The target is a DinB family protein from Planctomycetota.

Target sequence: MSVSSTSIASIMLPEFDREMACTRKILEKVPADKLEWKANESLHTLGWNANHVAEIVGWTQFIIDEDVFNLAPVDGPAYETPSLSDPAKIIEAFDQNVSLARAALERTSDETMGEMWTMKAGEQTLMTITKGECLRTWVFNHTVHHRGILSVYLRMLGVADATAYG

Starting nanobody, numbered sequentially rather than by an antibody scheme: ELQLVESGGGLVQAGGSLTVSCAASGDTIPLYDLGWSRQAPGKERELVAEIDVILKTNYADTVKGRFTISRDNAKNTLYLQMNSLKPEDTAMYYCAAEPFMDGNGYKHWGQGTQVTVSG

Structure prediction before any mutation:
């Protein structure tokens, strides 16, 4: 007999723990001397991708706790991906983001997950979706997406054991 | 699926100006990062300018200060204003789009518009 207290967050937490551990394994493989490397001139650097992978999970508490995120507020600086140049600092930032995100997932509710979240640039609305959909798409799936890109870049650079699942 | 069509190309004297445009259809562009690339005969396609969803721009060194990229999300259109044109700017110009934060590079491409700079 199953327990009927299953919540969206209670299903997400085991996935979160597994996937963030997998993500950490990939970040640990980032070579410090290759952060400026690009697969081609139109793509982001290895360093940008590593920073981006580390930052995504850090959006979790803001999606849960806020209703609006403005990427380019009229009276403040535009949002930018962090540009840490030390892989150890990137991992430290990732670990801190994971800790805050996990705490937010533990305290949230299905009611909160059904609330609307809006991303803006200045006065322009870019998207409005539920917080649950935002977490699924822009945190969980997005982490896996960019982690996949990062792992391919590491393999191109000769890091043979850059795998998330295994 | 997003479709991109360039226009506004043509023949222009060196030192002149030209604006090329890219009209999008099939989807709206606010959640796309956009760019212009060019390809001269016998050369590889090269990135010229980019503009992201928050209007942050990046330019190739060869055009910086002479070209200006812009977007009008309400008109579903991307622009490239080209000033102080040089014969070396002669190329087929392509607009391109990548879904916001996708990270796999430009996926949607137009068919191009020819810009010819006579010396």
């Amino acid at each position: 007999m199953s327990v009927s207290s299953t919540s969206i967050a209670s299903i997400m937490l085991p996935e979160f723990d597994r996937e963030m551990a997998c993500t950490r394994k990939i970040l640990e493989k980032v070579p410090a001397d290759k952060l400026e490397w690009k697969a081609n001139e139109s793509l982001h650097t290895l360093g940008w991708n590593a920073n981006h992978v580390a930052e995504i999970v850090g959006w979790t508490q803001f999606i849960i706790d806020e209703d609006v995120f403005n990427l380019a507020p009229v009276d403040g600086p535009a949002y930018e991906t962090p540009s840490l140049s030390d892989p150890a600092k990137i991992i430290e930032a990732f670990d801190q983001n994971v800790s805050l995100a996990r705490a937010a997932l533990e305290r949230t509710s299905d009611e909160t997950m059904g609330e609307m979240w809006t991303m803006k640039a200045g006065e322009q609305t870019l998207m409005t979706i539920t917080k649950g959909e935002c977490l699924r798409t822009w945190v969980f799936n997005h982490t896996v997406h960019h982690r996949g890109i990062l792992s391919v870049y590491l393999r191109m650079l000769g890091v043979a054991d850059a795998t998330a699942y295994g | 699926e997003l479709q991109l069509v360039e226009s506004g190309g043509g023949l222009v004297q060196a030192g002149g100006s030209l604006t090329v445009s890219c009209a999008a259809s099939g989807d709206t562009i606010p959640l796309y990062d956009l760019g212009w690339s060019r390809q001269a005969p016998g050369k590889e396609r090269e990135l010229v300018a980019e503009i992201d969803v928050i209007l942050k721009t990046n330019y190739a060194d060869t055009v910086k200060g002479r070209f200006t990229i812009s977007r009008d999300n309400a008109k579903n259109t991307l622009y490239l204003q080209m000033n102080s044109l040089k014969p070396e700017d002669t190329a087929m110009y392509y607009c391109a789009a990548e879904p916001f934060m996708d990270g796999n590079g430009y996926k949607h491409w137009g068919q191009g518009t020819q810009v010819t700079v006579s010396g």

All structures and binding outcomes described here are computed predictions, and none comes from an experiment.

## Mutant 1: F100→V and G103→F

Two substitutions in the binder's CDR3, F100→V and G103→F, are together expected to hurt. In the starting design, F100 rests against target M119, while G103 only grazes target L43, H146, I149 and Y153. The mutant cannot be placed reliably, so either the lost ring or the added one could be responsible. The starting nanobody remains the working design.

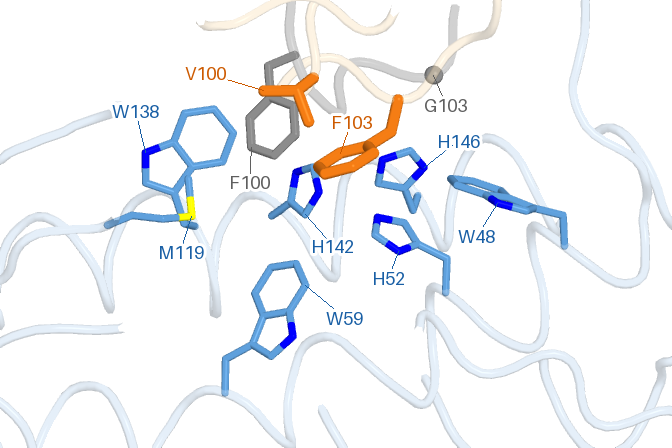
F100→V and G103→F near target W48, M119, W138 and H146, with old side chains in gray, new ones in orange and target residues in blue. These views use one predicted model apiece and draw its polar contacts as dashes; the text counts only contacts that most of the models share.

## Mutant 2: L55→G

In CDR2, L55→G is predicted to be neutral and is not kept. Neither residue makes a lasting contact with the target. Elsewhere, binder P30 meets target Q124, and the backbones of binder M101 and D102 gain hydrogen bonds to target H142 and H146, with no net benefit.

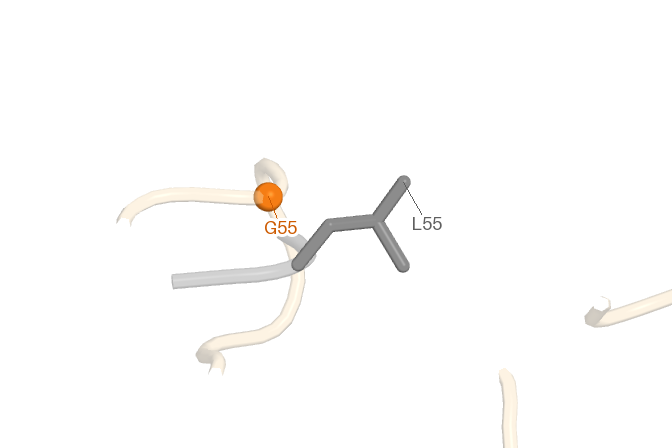
L55→G, with no target residue close enough to draw.

## Mutant 3: F100→S

With F100→S alone, the modelled interface deteriorates. A small polar side chain replaces the ring that lies against target M119, and the binder's placement becomes uncertain. Aromatic rings pair well with methionine, so the loss of that nonpolar contact is a likely cause.

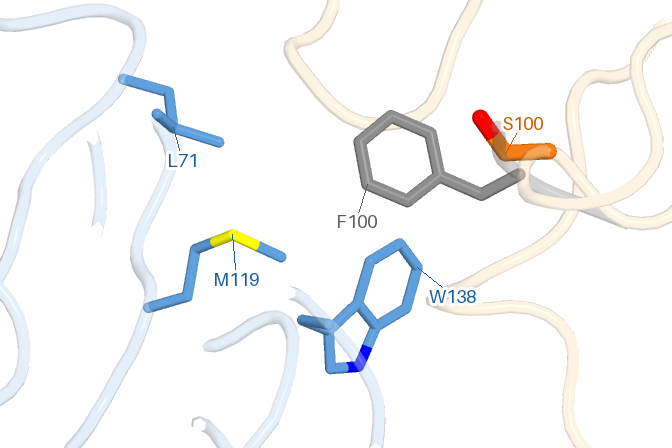
F100→S beside target L71, M119 and W138.

## Mutant 4: L31→Y and D102→V

The mutant combining L31→Y in CDR1 with D102→V in CDR3 underperforms in silico. Beforehand, L31 touches target L126 and the backbone of D102 hydrogen-bonds to target H145. No dependable complex emerges afterward, and the effect of the bulkier tyrosine cannot be separated from that of the missing carboxylate.

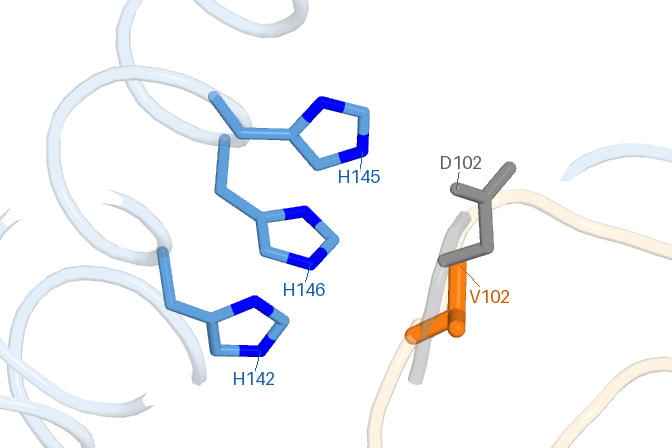
D102→V near target H142, H145 and H146.

## Mutant 5: G105→N

The CDR3 substitution G105→N is predicted to be deleterious. Glycine just brushes target L43, whereas the asparagine mutant has no well-defined position on the target. The loop may need glycine's backbone freedom, or there may be little room for a side chain.

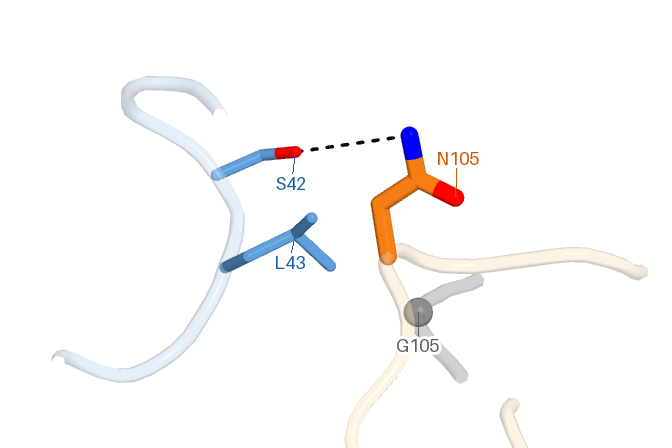
G105→N next to target S42 and L43.

## Mutant 6: M101→V

M101→V, also in CDR3, is predicted to be damaging. Methionine lies among target H52, W59 and W138, and its backbone hydrogen-bonds to target H146. With valine, the binding mode is unresolved. Its short, β-branched side chain may fit this aromatic surface poorly or favor a different loop shape.

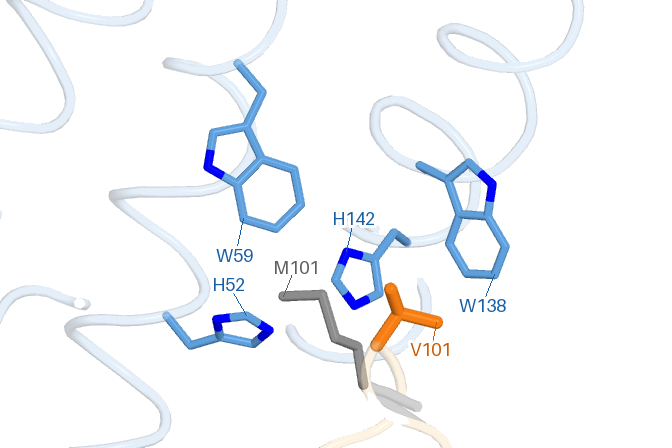
M101→V among target H52, W59, W138 and H142.

## Mutant 7: D102→E

Lengthening a CDR3 side chain by one methylene, D102→E, is expected to hurt. Aspartate bonds to target H145 through its backbone, which glutamate could do too, yet the mutant finds no convincing placement. Since the charge is unchanged, side-chain geometry seems to matter.

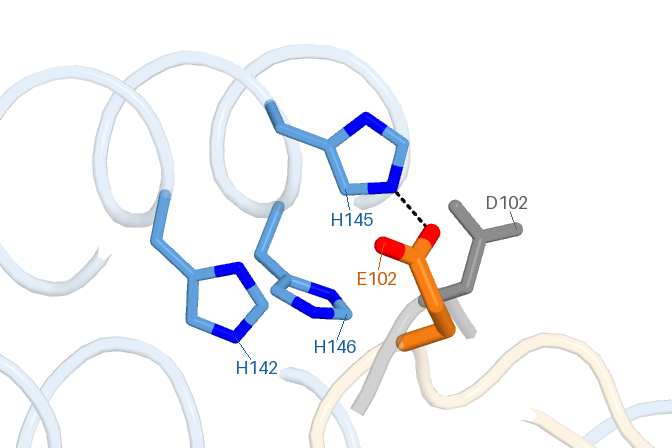
D102→E alongside target H142, H145 and H146.

## Mutant 8: I54→F and G103→W

When I54→F in CDR2 accompanies G103→W in CDR3, the modelled interface deteriorates. I54 sits against target L71 and A72, and G103 lies just within reach of the target. The new rings cannot be located with confidence, and crowding at either site is plausible.

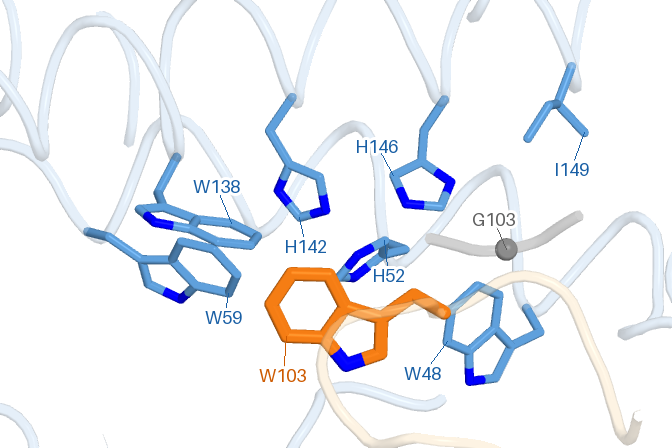
G103→W with target W48, H52, W138, H146 and I149.

## Mutant 9: I54→M

I54→M is predicted to be tolerated, without an advantage, so the working design keeps isoleucine. Methionine preserves the contact with target L71 but gives up target A72. This nonpolar patch apparently accepts a flexible side chain of similar size.

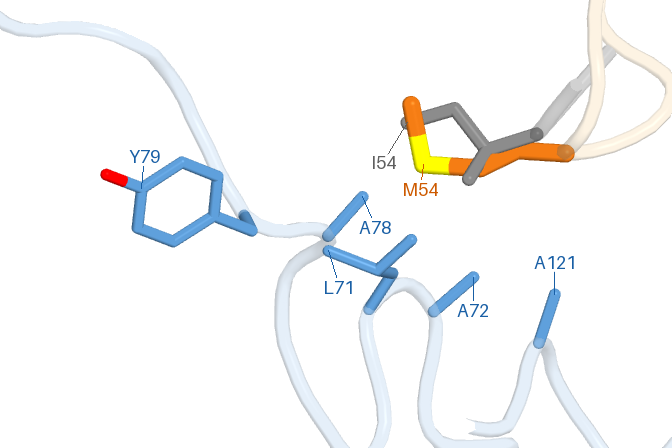
I54→M near target L71, A72, Y79 and A121.

## Mutant 10: T28→D and M101→P

With T28→D in CDR1 and M101→P in CDR3, the modelled interface improves greatly, and this mutant becomes the working design. Position 28 has no persistent target contact before or after. Proline retains methionine's contact with target W138 and adds M127, but loses H52, W59 and the backbone bond to H146.

Other contacts shift too. Binder E98 gains a hydrogen bond to target H44, binder F100 reaches target L71, and binder P30 meets target Q124. Hydrogen bonds from binder N73 to target Q124 and from the binder's D102 backbone to target H145 disappear. Proline may hold CDR3 in a favorable shape, although neither substitution is tested alone.

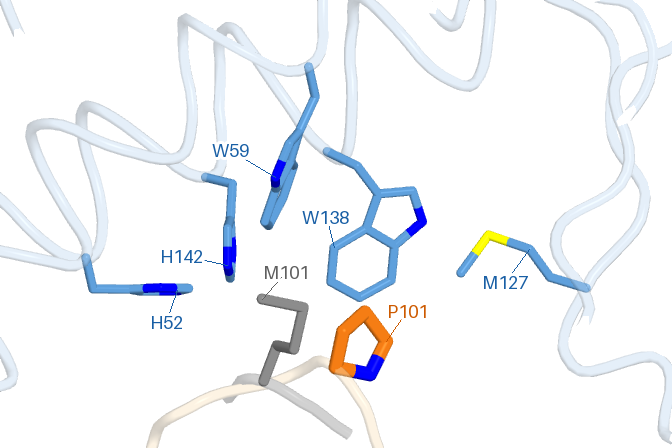
M101→P among target H52, W59, M127, W138 and H142.

## Mutant 11: P99→F

P99→F in CDR3 is predicted to be strongly deleterious. Proline has no regular target partner, while phenylalanine reaches target W138. New hydrogen bonds join the binder's P101 backbone to target H142 and binder D102 to target H145, but binder F100 and P101 lose target L126 and M127, respectively. P99 may therefore serve mainly to shape the loop.

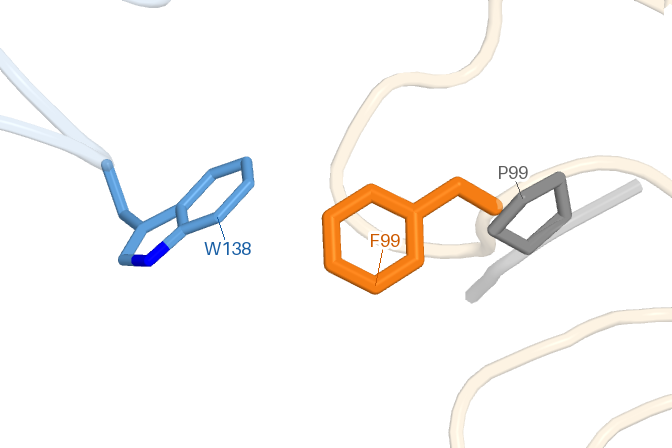
P99→F beside target W138.

## Mutant 12: K107→D

The CDR3 charge reversal K107→D is predicted to be neutral and is not carried forward. Neither side chain consistently engages the target. Binder P101 gains backbone bonds to target H52 and H142 and leans on the latter, while binder N104 loses its bond to target H145. Binder F100 and P101 again lose target L126 and M127, suggesting that those losses alone do not explain mutant 11.

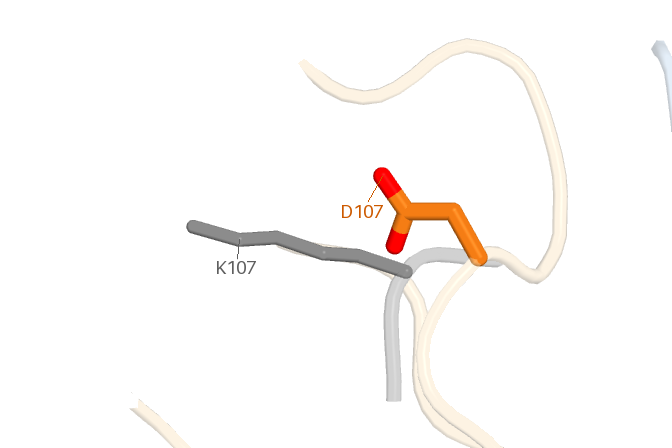
K107→D, with no target residue within drawing range.

## Mutant 13: L55→G

L55→G, now in the presence of D28 and P101, is predicted to be beneficial and joins the working design. Position 55 still has no stable target partner, so the contacts do not explain the gain. The contrast with mutant 2 suggests that a substitution's value can depend on the rest of the binder.

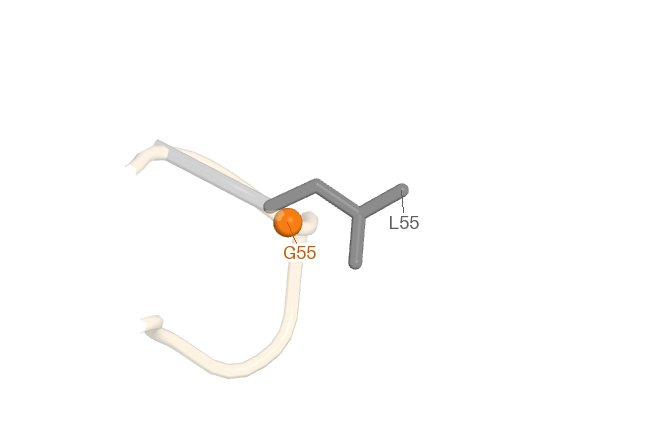
L55→G, shown without target residues because none is near enough.

## Mutant 14: D102→S

D102→S is expected to hurt severely. The backbone hydrogen bond to target H146 survives, although the binder's framework residue W109 loses contact with target S42. Taken with the glutamate mutant, this suggests that both the charge and the length of aspartate matter, even where the visible bond uses the backbone.

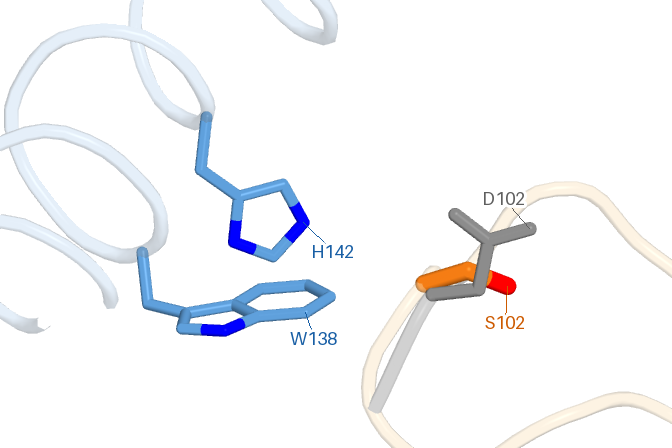
D102→S near target W138 and H142.

## Mutant 15: F100→L

The F100→L mutant underperforms in silico by a wide margin. Phenylalanine now spans target L71, M119 and L126, whereas leucine leaves the binder without a credible placement. Hydrophobicity alone seems insufficient, and the patch probably needs the reach and flat face of a ring.

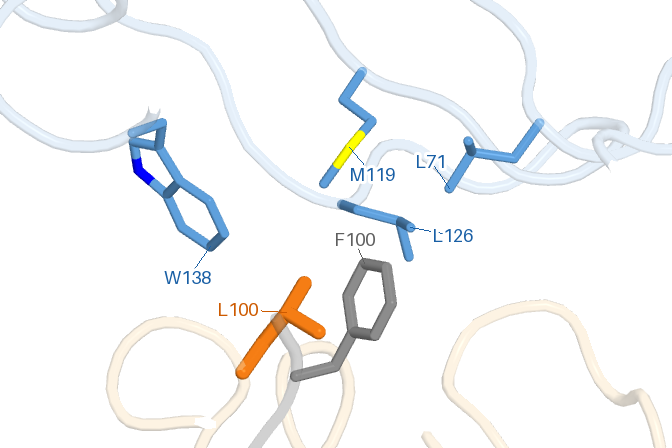
F100→L with target L71, M119, L126 and W138.

## Mutant 16: I54→F and G103→K

Pairing I54→F with G103→K is predicted to be highly damaging. In the working design, I54 nestles against target L71, A72 and A121, and G103 skims target H44, W48 and H146. The mutant's own contacts are uncertain. Every mutant that enlarges G103 fares worse, but each carries a second substitution, so the blame cannot be assigned.

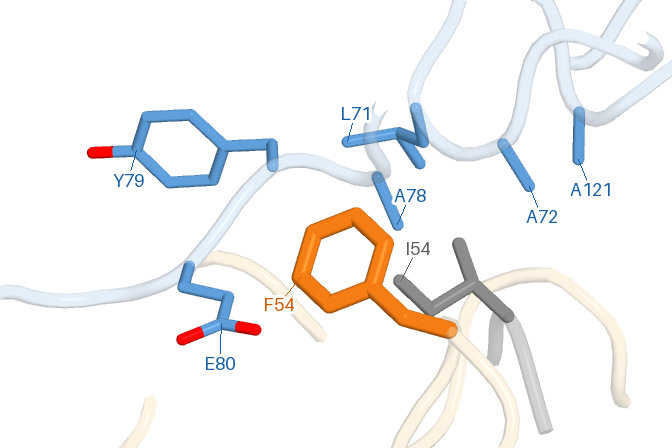
I54→F near target L71, A72, Y79 and A121.

## Mutant 17: N104→D

N104→D in CDR3 is predicted to be advantageous and is adopted. Both residues lie against target H145 and hydrogen-bond to it. With shape nearly unchanged, the carboxylate may simply be a better partner for histidine, particularly if the imidazole is protonated.

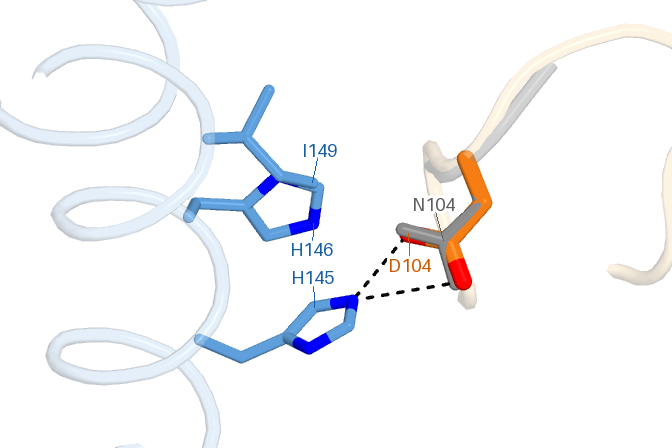
N104→D beside target H145, H146 and I149.

## Mutant 18: F100→W

F100→W is expected to hurt, and phenylalanine stays. Tryptophan keeps target L71, M119 and L126 and adds M127, which binder P101 in turn loses. The larger ring seems to take over its neighbor's contact and may disturb the loop's fit.

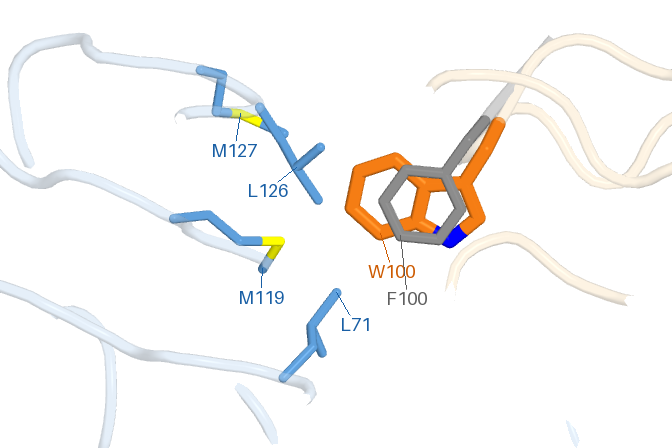
F100→W among target L71, M119, L126 and M127.

## What the target wants from a binder

The best design carries T28→D, L55→G, M101→P and N104→D. It far outperforms the starting nanobody in silico, and its interface is predicted with confidence.

Final sequence: ELQLVESGGGLVQAGGSLTVSCAASGDDIPLYDLGWSRQAPGKERELVAEIDVIGKTNYADTVKGRFTISRDNAKNTLYLQMNSLKPEDTAMYYCAAEPFPDGDGYKHWGQGTQVTVSG

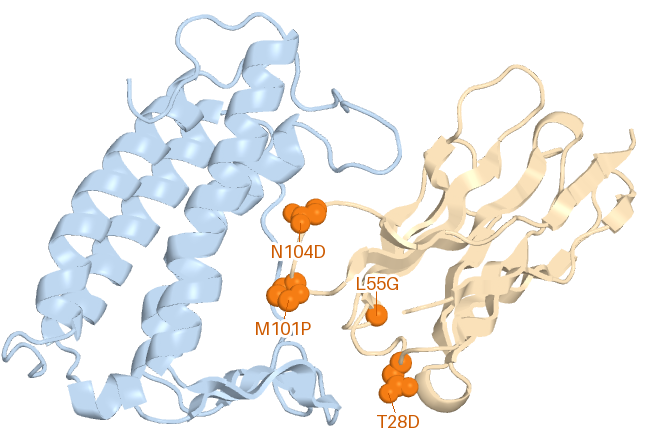
The final complex, with the target in pale blue, the binder in pale orange and side chains that differ from the start as orange spheres.

The predictions favor an interface built around CDR3. Its nonpolar center is F100, against target L71, M119 and L126, and P101, against target M127 and W138. Acidic binder residues face the target's histidines: E98 bonds to H44, D104 to H145, and D102, through its backbone, to H146.

Around this center, binder P30 and L31 meet target Q124 and L126, and binder Y106 and W109 engage target S42 through a backbone bond and packing, respectively. Binder position 54 suits a medium-sized nonpolar side chain, isoleucine or methionine, against target L71. D28 and G55 are retained without a direct contact to explain them.

The predictions disfavor smaller or larger replacements for F100, even a conservative change at D102, and phenylalanine in place of P99. They also favor keeping glycine at binder position 105 and, less certainly, at 103.